# Mutating a nanobody against the sodium–potassium pump

The target was a portion of an ecdysozoan Na⁺/K⁺-exchanging ATPase: MVPHYAVCIRDGEKMNLKVEELTLGDLIDVKLGDRLPADIRIIDSKNFKVDNSSLTGESEPQSRSREFTHENPLETKNIAFFSTHAVEGTAKGIVIKTGDSTVMGRIAGLASGLERGETPISREISHFSFI

The starting nanobody was: QVQLVESGGGLVQAGGSLRLSCAASRRASSLLTAAWFRQAPGKEREFVAKITRIFGSTTYGDSVKGRFTISRDNAEYLVYLQMDSLKPEDTAVYYCAAGKGLGIRPTESSYDYWGQGTQVTVSS

This is the structural model for those sequences.
């Protein structure tokens, strides 16, 4: 399997980290062609669009930016999700969930029969959508 | 291979309430969005409500907002529709529908799995 890497900024320096090395609060750069390495809150963007079809089934590119625009994490412009694809532009984001804690990780957990009465991830992601 | 089965339909007087249930024939953990549609005699199928897993977000059709509540249960049912303040124009066959995505639109063509429907009749 090809390792998945992310451009992370730590102590003012860019570095390539494996996605499993990312932690909450890491600042990452994403651009056209990238697969998103984590669930992120976008803090800066330039014509950034994502393909969310792996989550929503809808293939039309969706604009993303720093603005909180909706209570639903799938609708707000300032959230982008692990395993979706950047299809236009660039963005900087703060990691809010990684690995099994991401939306895609939670969906995989449902398929494996790990459905428990857990707190809806939307409350957690909505919290991180606010400043 | 997954089949949806509605229940809870029936005859009720205007102003009354009913609760519809939708159950899957198999464990349907991969179905991330569930919805209700309805079809009155001589009309096209109309979106009523949807609910998503993970986020729990709900969307309602304008004609039922404030009167109907969609909810989800981790037990044996996929989704419920609580219908309050029923009106004669709510008379229809109610269909449960489901799909695999989280952002499925409130349109008939967006859902892959459908029930056979349950009749709701609201008398004046």
């Amino acid at each position: 399997m090809v390792p998945h890497y992310a451009v992370c900024i730590r102590d003012g320096e860019k570095m390539n980290l494996k996605v499993e090395e990312l932690t909450l609060g890491d600042l990452i750069d994403v651009k056209l062609g990238d697969r998103l390495p984590a669930d992120i809150r976008i803090i800066d963007s330039k014509n950034f669009k994502v393909d969310n079809s792996s989550l929503t089934g809808e293939s039309e590119p969706q604009s993303r930016s720093r603005e909180f625009t909706h209570e639903n994490p799938l609708e707000t412009k300032n959230i982008a999700f692990f395993s979706t694809h950047a299809v236009e532009g660039t963005a900087k984001g703060i990691v809010i969930k990684t690995g099994d804690s991401t939306v895609m990780g939670r969906i995989a957990g449902l398929a494996s029969g790990l459905e428990r009465g857990e707190t809806p991830i939307s409350r957690e992601i909505s919290h991180f959508s606010f400043i | 291979q997954v089949q949806l089965v509605e229940s809870g339909g029936g005859l009720v007087q205007a102003g009354g309430s009913l609760r519809l249930s939708c159950a899957a024939s198999r464990r349907a953990s991969s179905l991330l969005t569930a919805a209700w549609f309805r079809q009155a005699p001589g009309k096209e199928r109309e979106f009523v409500a949807k609910i998503t897993r993970i986020f729990g977000s709900t969307t309602y059709g304008d004609s039922v907002k404030g009167r109907f509540t969609i909810s989800r249960d981790n037990a044996e049912y996929l989704v419920y529709l609580q219908m309050d303040s029923l009106k004669p124009e709510d008379t229809a066959v109610y269909y449960c529908a489901a799909g695999k995505g989280l952002g499925i639109r409130p349109t008939e063509s967006s859902y892959d799995y459908w029930g056979q429907g349950t009749q709701v009749t609201v008398s004046s």

The site combined a hydrophobic surface (target L55, P73, L74, V103, I107 and L110) with polar residues such as T56, E58 and N72. All three of the binder's CDR loops reached it. Numbering runs sequentially along each chain, not by an antibody scheme. Every structure and binding effect here was computed, not measured.

## Design 1: S29→R/S30→T/G101→L

The S29→R/S30→T/G101→L variant was predicted to bind far better than the starting nanobody and became the template for further mutations. In CDR3, leucine packed against target L55 and T56, which glycine had only grazed. In CDR1, R29 gave up serine's hydrogen bond to the target's L110 backbone, and T30 brushed target A111. The leucine's added nonpolar surface seems the likeliest contributor, though it was not tested alone.

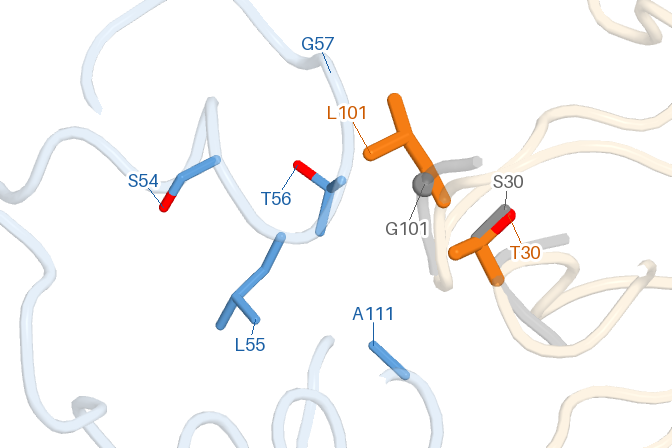
G101→L and S30→T beside target L55, T56 and A111, with old side chains gray, new ones orange and target residues blue. Dashes in these pictures mark polar contacts in a single prediction; the text goes by what most predictions agree on, which may be fewer bonds.

## Design 2: I54→S/F55→Y

Per the model, I54→S/F55→Y probably lowered affinity sharply. In the template's CDR2, I54 lay against target R106, I107 and L110, and F55 among target P73, L74, F81 and V103. The variant had no reliable placement, perhaps because both mutations brought hydroxyls to a greasy surface.

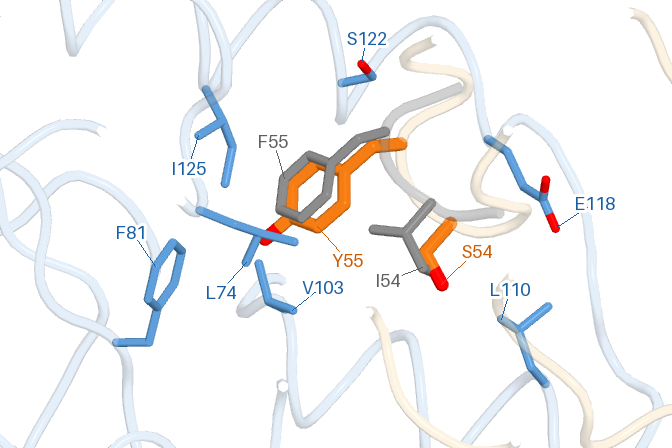
I54→S and F55→Y with target L74, F81, V103 and L110.

## Design 3: R29→L/S57→F

Predicted binding after R29→L/S57→F was reduced. Binder L29 kept only a glancing contact with target L110. In CDR2, F57 packed against target E71, N72 and P73, where serine had just brushed N72. The nanobody also shifted, and the contacts alone did not explain the loss.

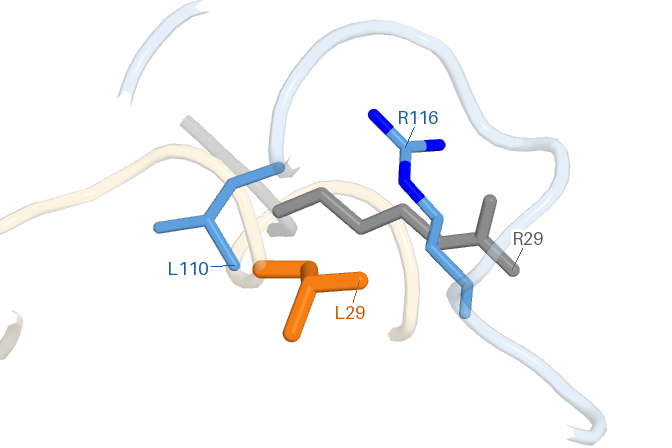
R29→L near target L110 and R116, with the old binder overlaid on the new pose.

## Design 4: T30→V/L32→A/G103→R

Introducing T30→V/L32→A/G103→R severely compromised modelled affinity, and no convincing complex emerged. Alanine may have been too short to replace binder L32 against target I107, while arginine may have crowded target L55, T56 and L74, which glycine had skimmed. Binder T30 had only grazed target A111.

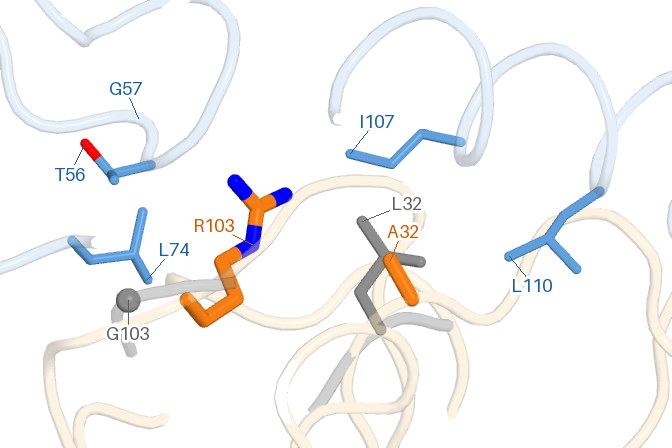
L32→A and G103→R with target T56, L74 and I107.

## Design 5: F55→A/L101→F

F55→A/L101→F appeared to impair binding in the model. Binder A55 still hydrogen-bonded to target S122 through its backbone, but the ring's hydrophobic contacts were gone. In a shifted pose, binder F101 added target G57 and binder R105 packed against target E58, apparently too little to compensate.

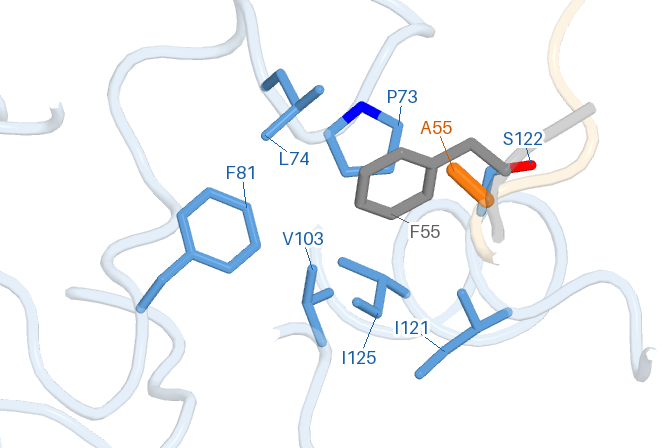
F55→A among target P73, L74, F81 and V103.

## Design 6: S57→T/R105→Y

The S57→T/R105→Y variant was predicted to perform on par with the template, which was kept. Binder T57 brushed target N72 as serine had. In CDR3, tyrosine replaced arginine's salt bridge to target E58 with a faint contact, and the pose moved. That charge pair therefore seemed dispensable.

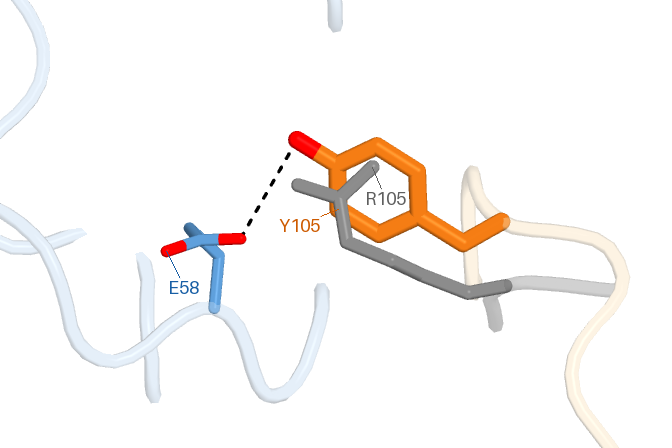
R105→Y beside target E58, with the old binder overlaid on the new pose.

## Design 7: L101→N/L102→G

According to the model, L101→N/L102→G probably cost a great deal of affinity. Binder L101 had covered target L55 and T56. Binder L102 had packed against target L74 and I107 while forming a backbone hydrogen bond with L55. Without the leucines the pose was uncertain, suggesting that together they anchored CDR3.

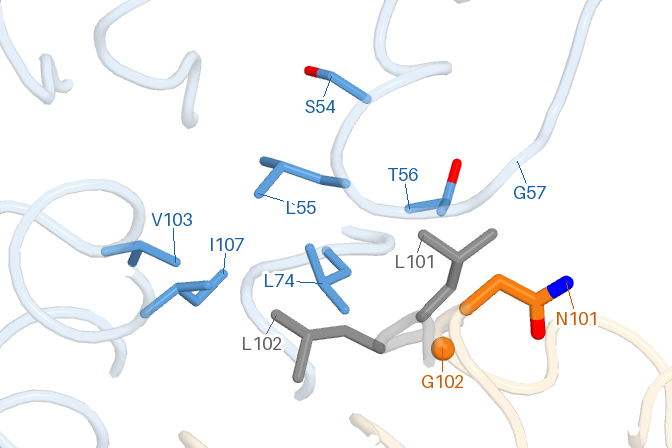
L101→N/L102→G overlaid on the template's pose, near target L55, T56, L74 and I107.

## Design 8: R53→K/F55→H/G103→N

After R53→K/F55→H/G103→N, computed binding fell steeply, with no dependable pose to inspect. Histidine is more polar than phenylalanine and may have suited target L74 and V103 poorly. However, binder R53 had rested on target L110 and binder G103 lay near target T56, so either replacement could also have mattered.

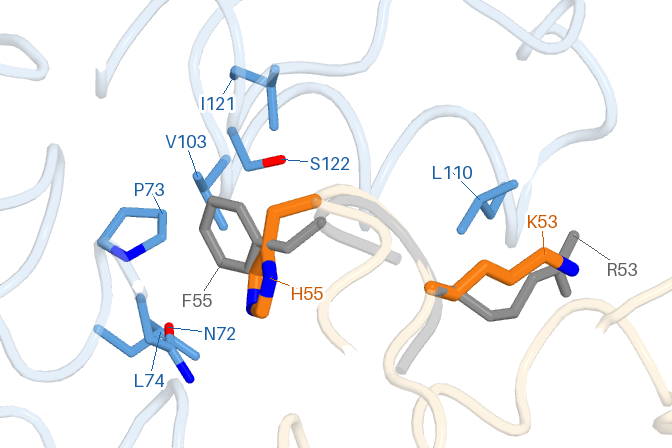
R53→K and F55→H with target P73, L74, V103 and L110.

## Design 9: I54→Q/L102→F

Introduced into the binder, I54→Q/L102→F gave a much lower predicted affinity. Both original residues had leaned on target I107, and the variant could not be placed reliably. Glutamine may have been too polar there, or phenylalanine too bulky.

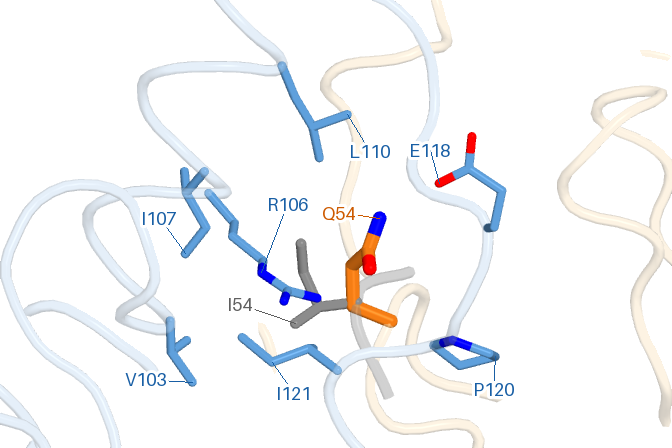
I54→Q beside target R106, I107 and L110.

## Design 10: R53→H/L102→R/G103→P

R53→H/L102→R/G103→P appeared to impair modelled binding severely, leaving the pose unresolved. Arginine put a charge where leucine had met target L74 and I107, proline restricted a flexible backbone position, and histidine shortened the side chain lying on target L110. Any of these could have hurt.

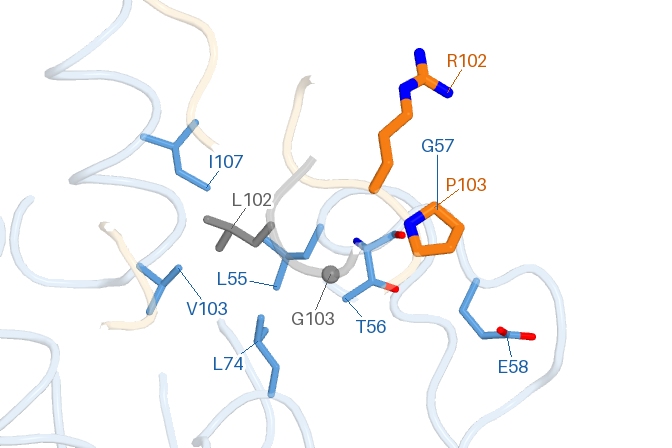
L102→R and G103→P overlaid on the template's pose, near target L55, T56, L74 and I107.

## Design 11: T52→Q/S57→Y

The T52→Q/S57→Y variant performed far better than the template in the prediction and replaced it. Binder T52 had made no steady contact, whereas the longer glutamine hydrogen-bonded to target N72. Tyrosine spread across target H70, E71 and N72, a loop serine had hardly reached. In CDR3, I104 also gained packing against target L74 and E75, so the benefit may have extended beyond CDR2.

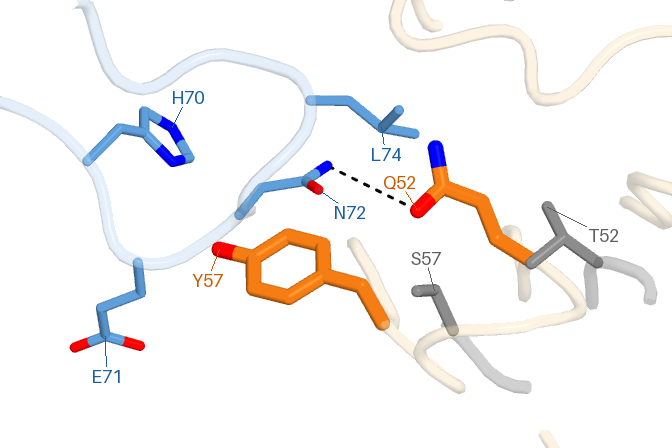
T52→Q/S57→Y with target H70, E71, N72 and L74.

## Design 12: Y57→N/L101→V

Per the model, Y57→N/L101→V probably lowered affinity. Asparagine traded the ring's broad packing for a hydrogen bond to target N72, and valine kept target T56 but lost L55. The pose shifted, and both smaller side chains plausibly buried less surface.

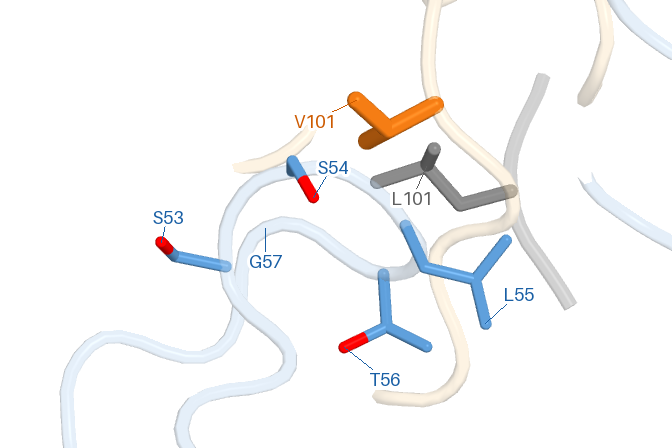
L101→V beside target L55 and T56.

## Design 13: L32→F/Q52→T/R105→G

Predicted binding after L32→F/Q52→T/R105→G was greatly reduced. Binder F32 reached beyond target I107 to L110 and A111, but the other mutations removed the hydrogen bond to target N72 and the salt bridge to E58. Binder I54 also lost a backbone hydrogen bond to target R106, and binder I104 left target L74 and E75, suggesting a wider disturbance.

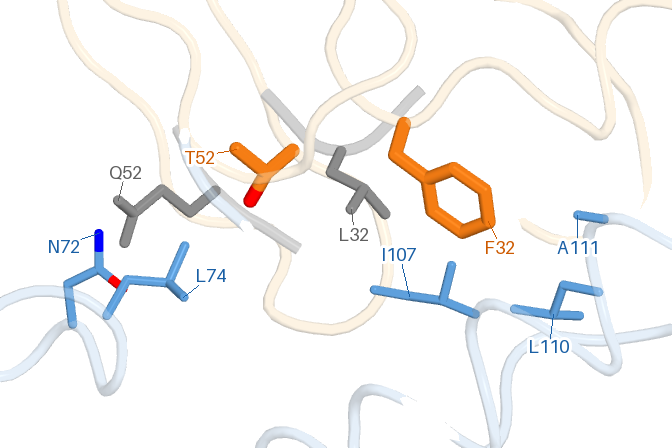
L32→F and Q52→T with target N72, I107, L110 and A111.

## Design 14: I54→W/L101→S

Introducing I54→W/L101→S badly compromised computed affinity and left no trustworthy pose. Tryptophan may have been too large for isoleucine's place against target V103, R106 and I107. Serine, meanwhile, offered little to replace leucine's packing on target L55 and T56.

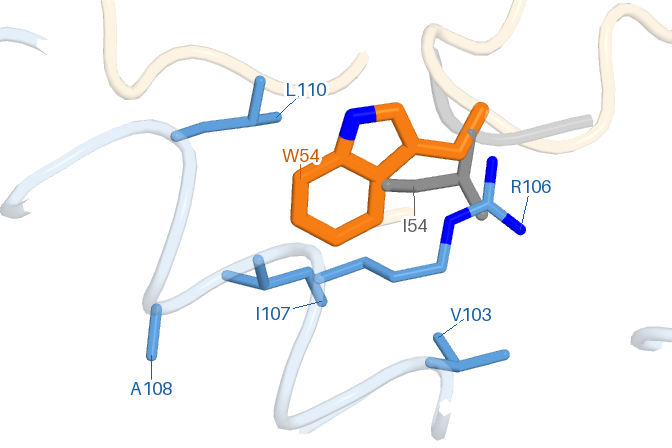
I54→W overlaid on the template's pose, near target V103, R106 and I107.

## Design 15: G103→S/Y111→F

G103→S/Y111→F appeared to improve predicted binding, and this design became the template. Like glycine, serine only grazed target T56, and neither residue at binder position 111 made steady contact. Binder R105 even lost its salt bridge to target E58. The contacts did not explain the gain.

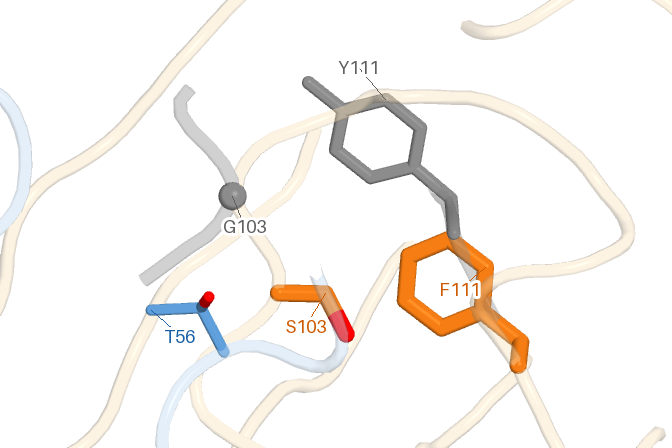
G103→S/Y111→F with target T56.

## Design 16: L32→Y/L102→S

The L32→Y/L102→S variant was predicted to perform far worse than the template, with no well-defined complex. Binder L32 had packed against target I107, and binder L102 against target L55 and L74. A larger ring at one position and a small polar group at the other probably fitted these hydrophobic contacts poorly.

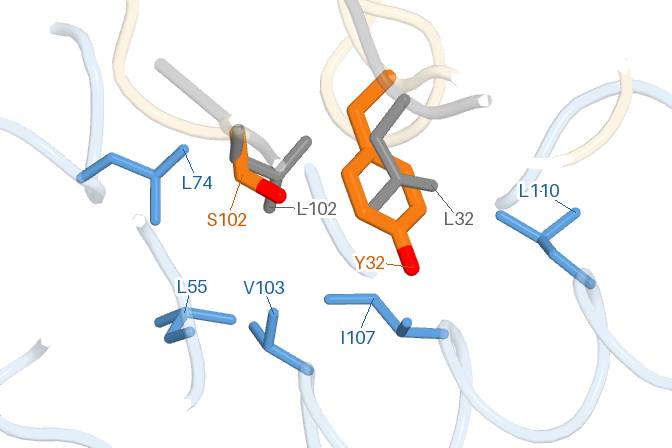
L32→Y/L102→S with target L55, L74 and I107.

## The final nanobody

Design 15 was the best overall, with far better predicted binding than the start: QVQLVESGGGLVQAGGSLRLSCAASRRARTLLTAAWFRQAPGKEREFVAKIQRIFGYTTYGDSVKGRFTISRDNAEYLVYLQMDSLKPEDTAVYYCAAGKLLSIRPTESSFDYWGQGTQVTVSS

It carried S29→R/S30→T/T52→Q/S57→Y/G101→L/G103→S/Y111→F. In its confidently modelled interface, binder R53 and framework R72 formed salt bridges with target E118, and binder F55 also reached target E124 and F128.

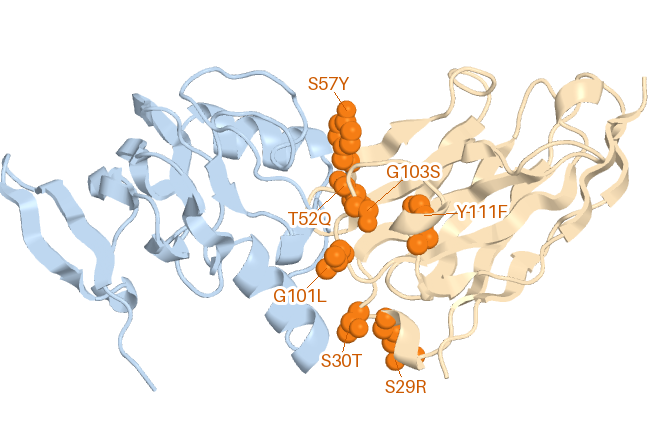
The final complex, with the target pale blue, the binder pale orange and side chains changed from the start as orange spheres.

## What this target wants

The predictions favored a hydrophobic core of binder L32, I54, L101 and L102 plus aromatic F55, covering target L55, L74, V103 and I107. Beside it, they favored a hydrogen-bonding glutamine at binder position 52 paired with tyrosine at 57, against the target's H70–N72 loop. The salt bridge to target E58 appeared optional.

Designs that shrank the core side chains, enlarged them or made them polar all fared worse, although mutations always came in groups, so individual blame is uncertain. The predictions argue for keeping medium-sized aliphatic residues around that phenylalanine and seeking extra contacts at the polar edge.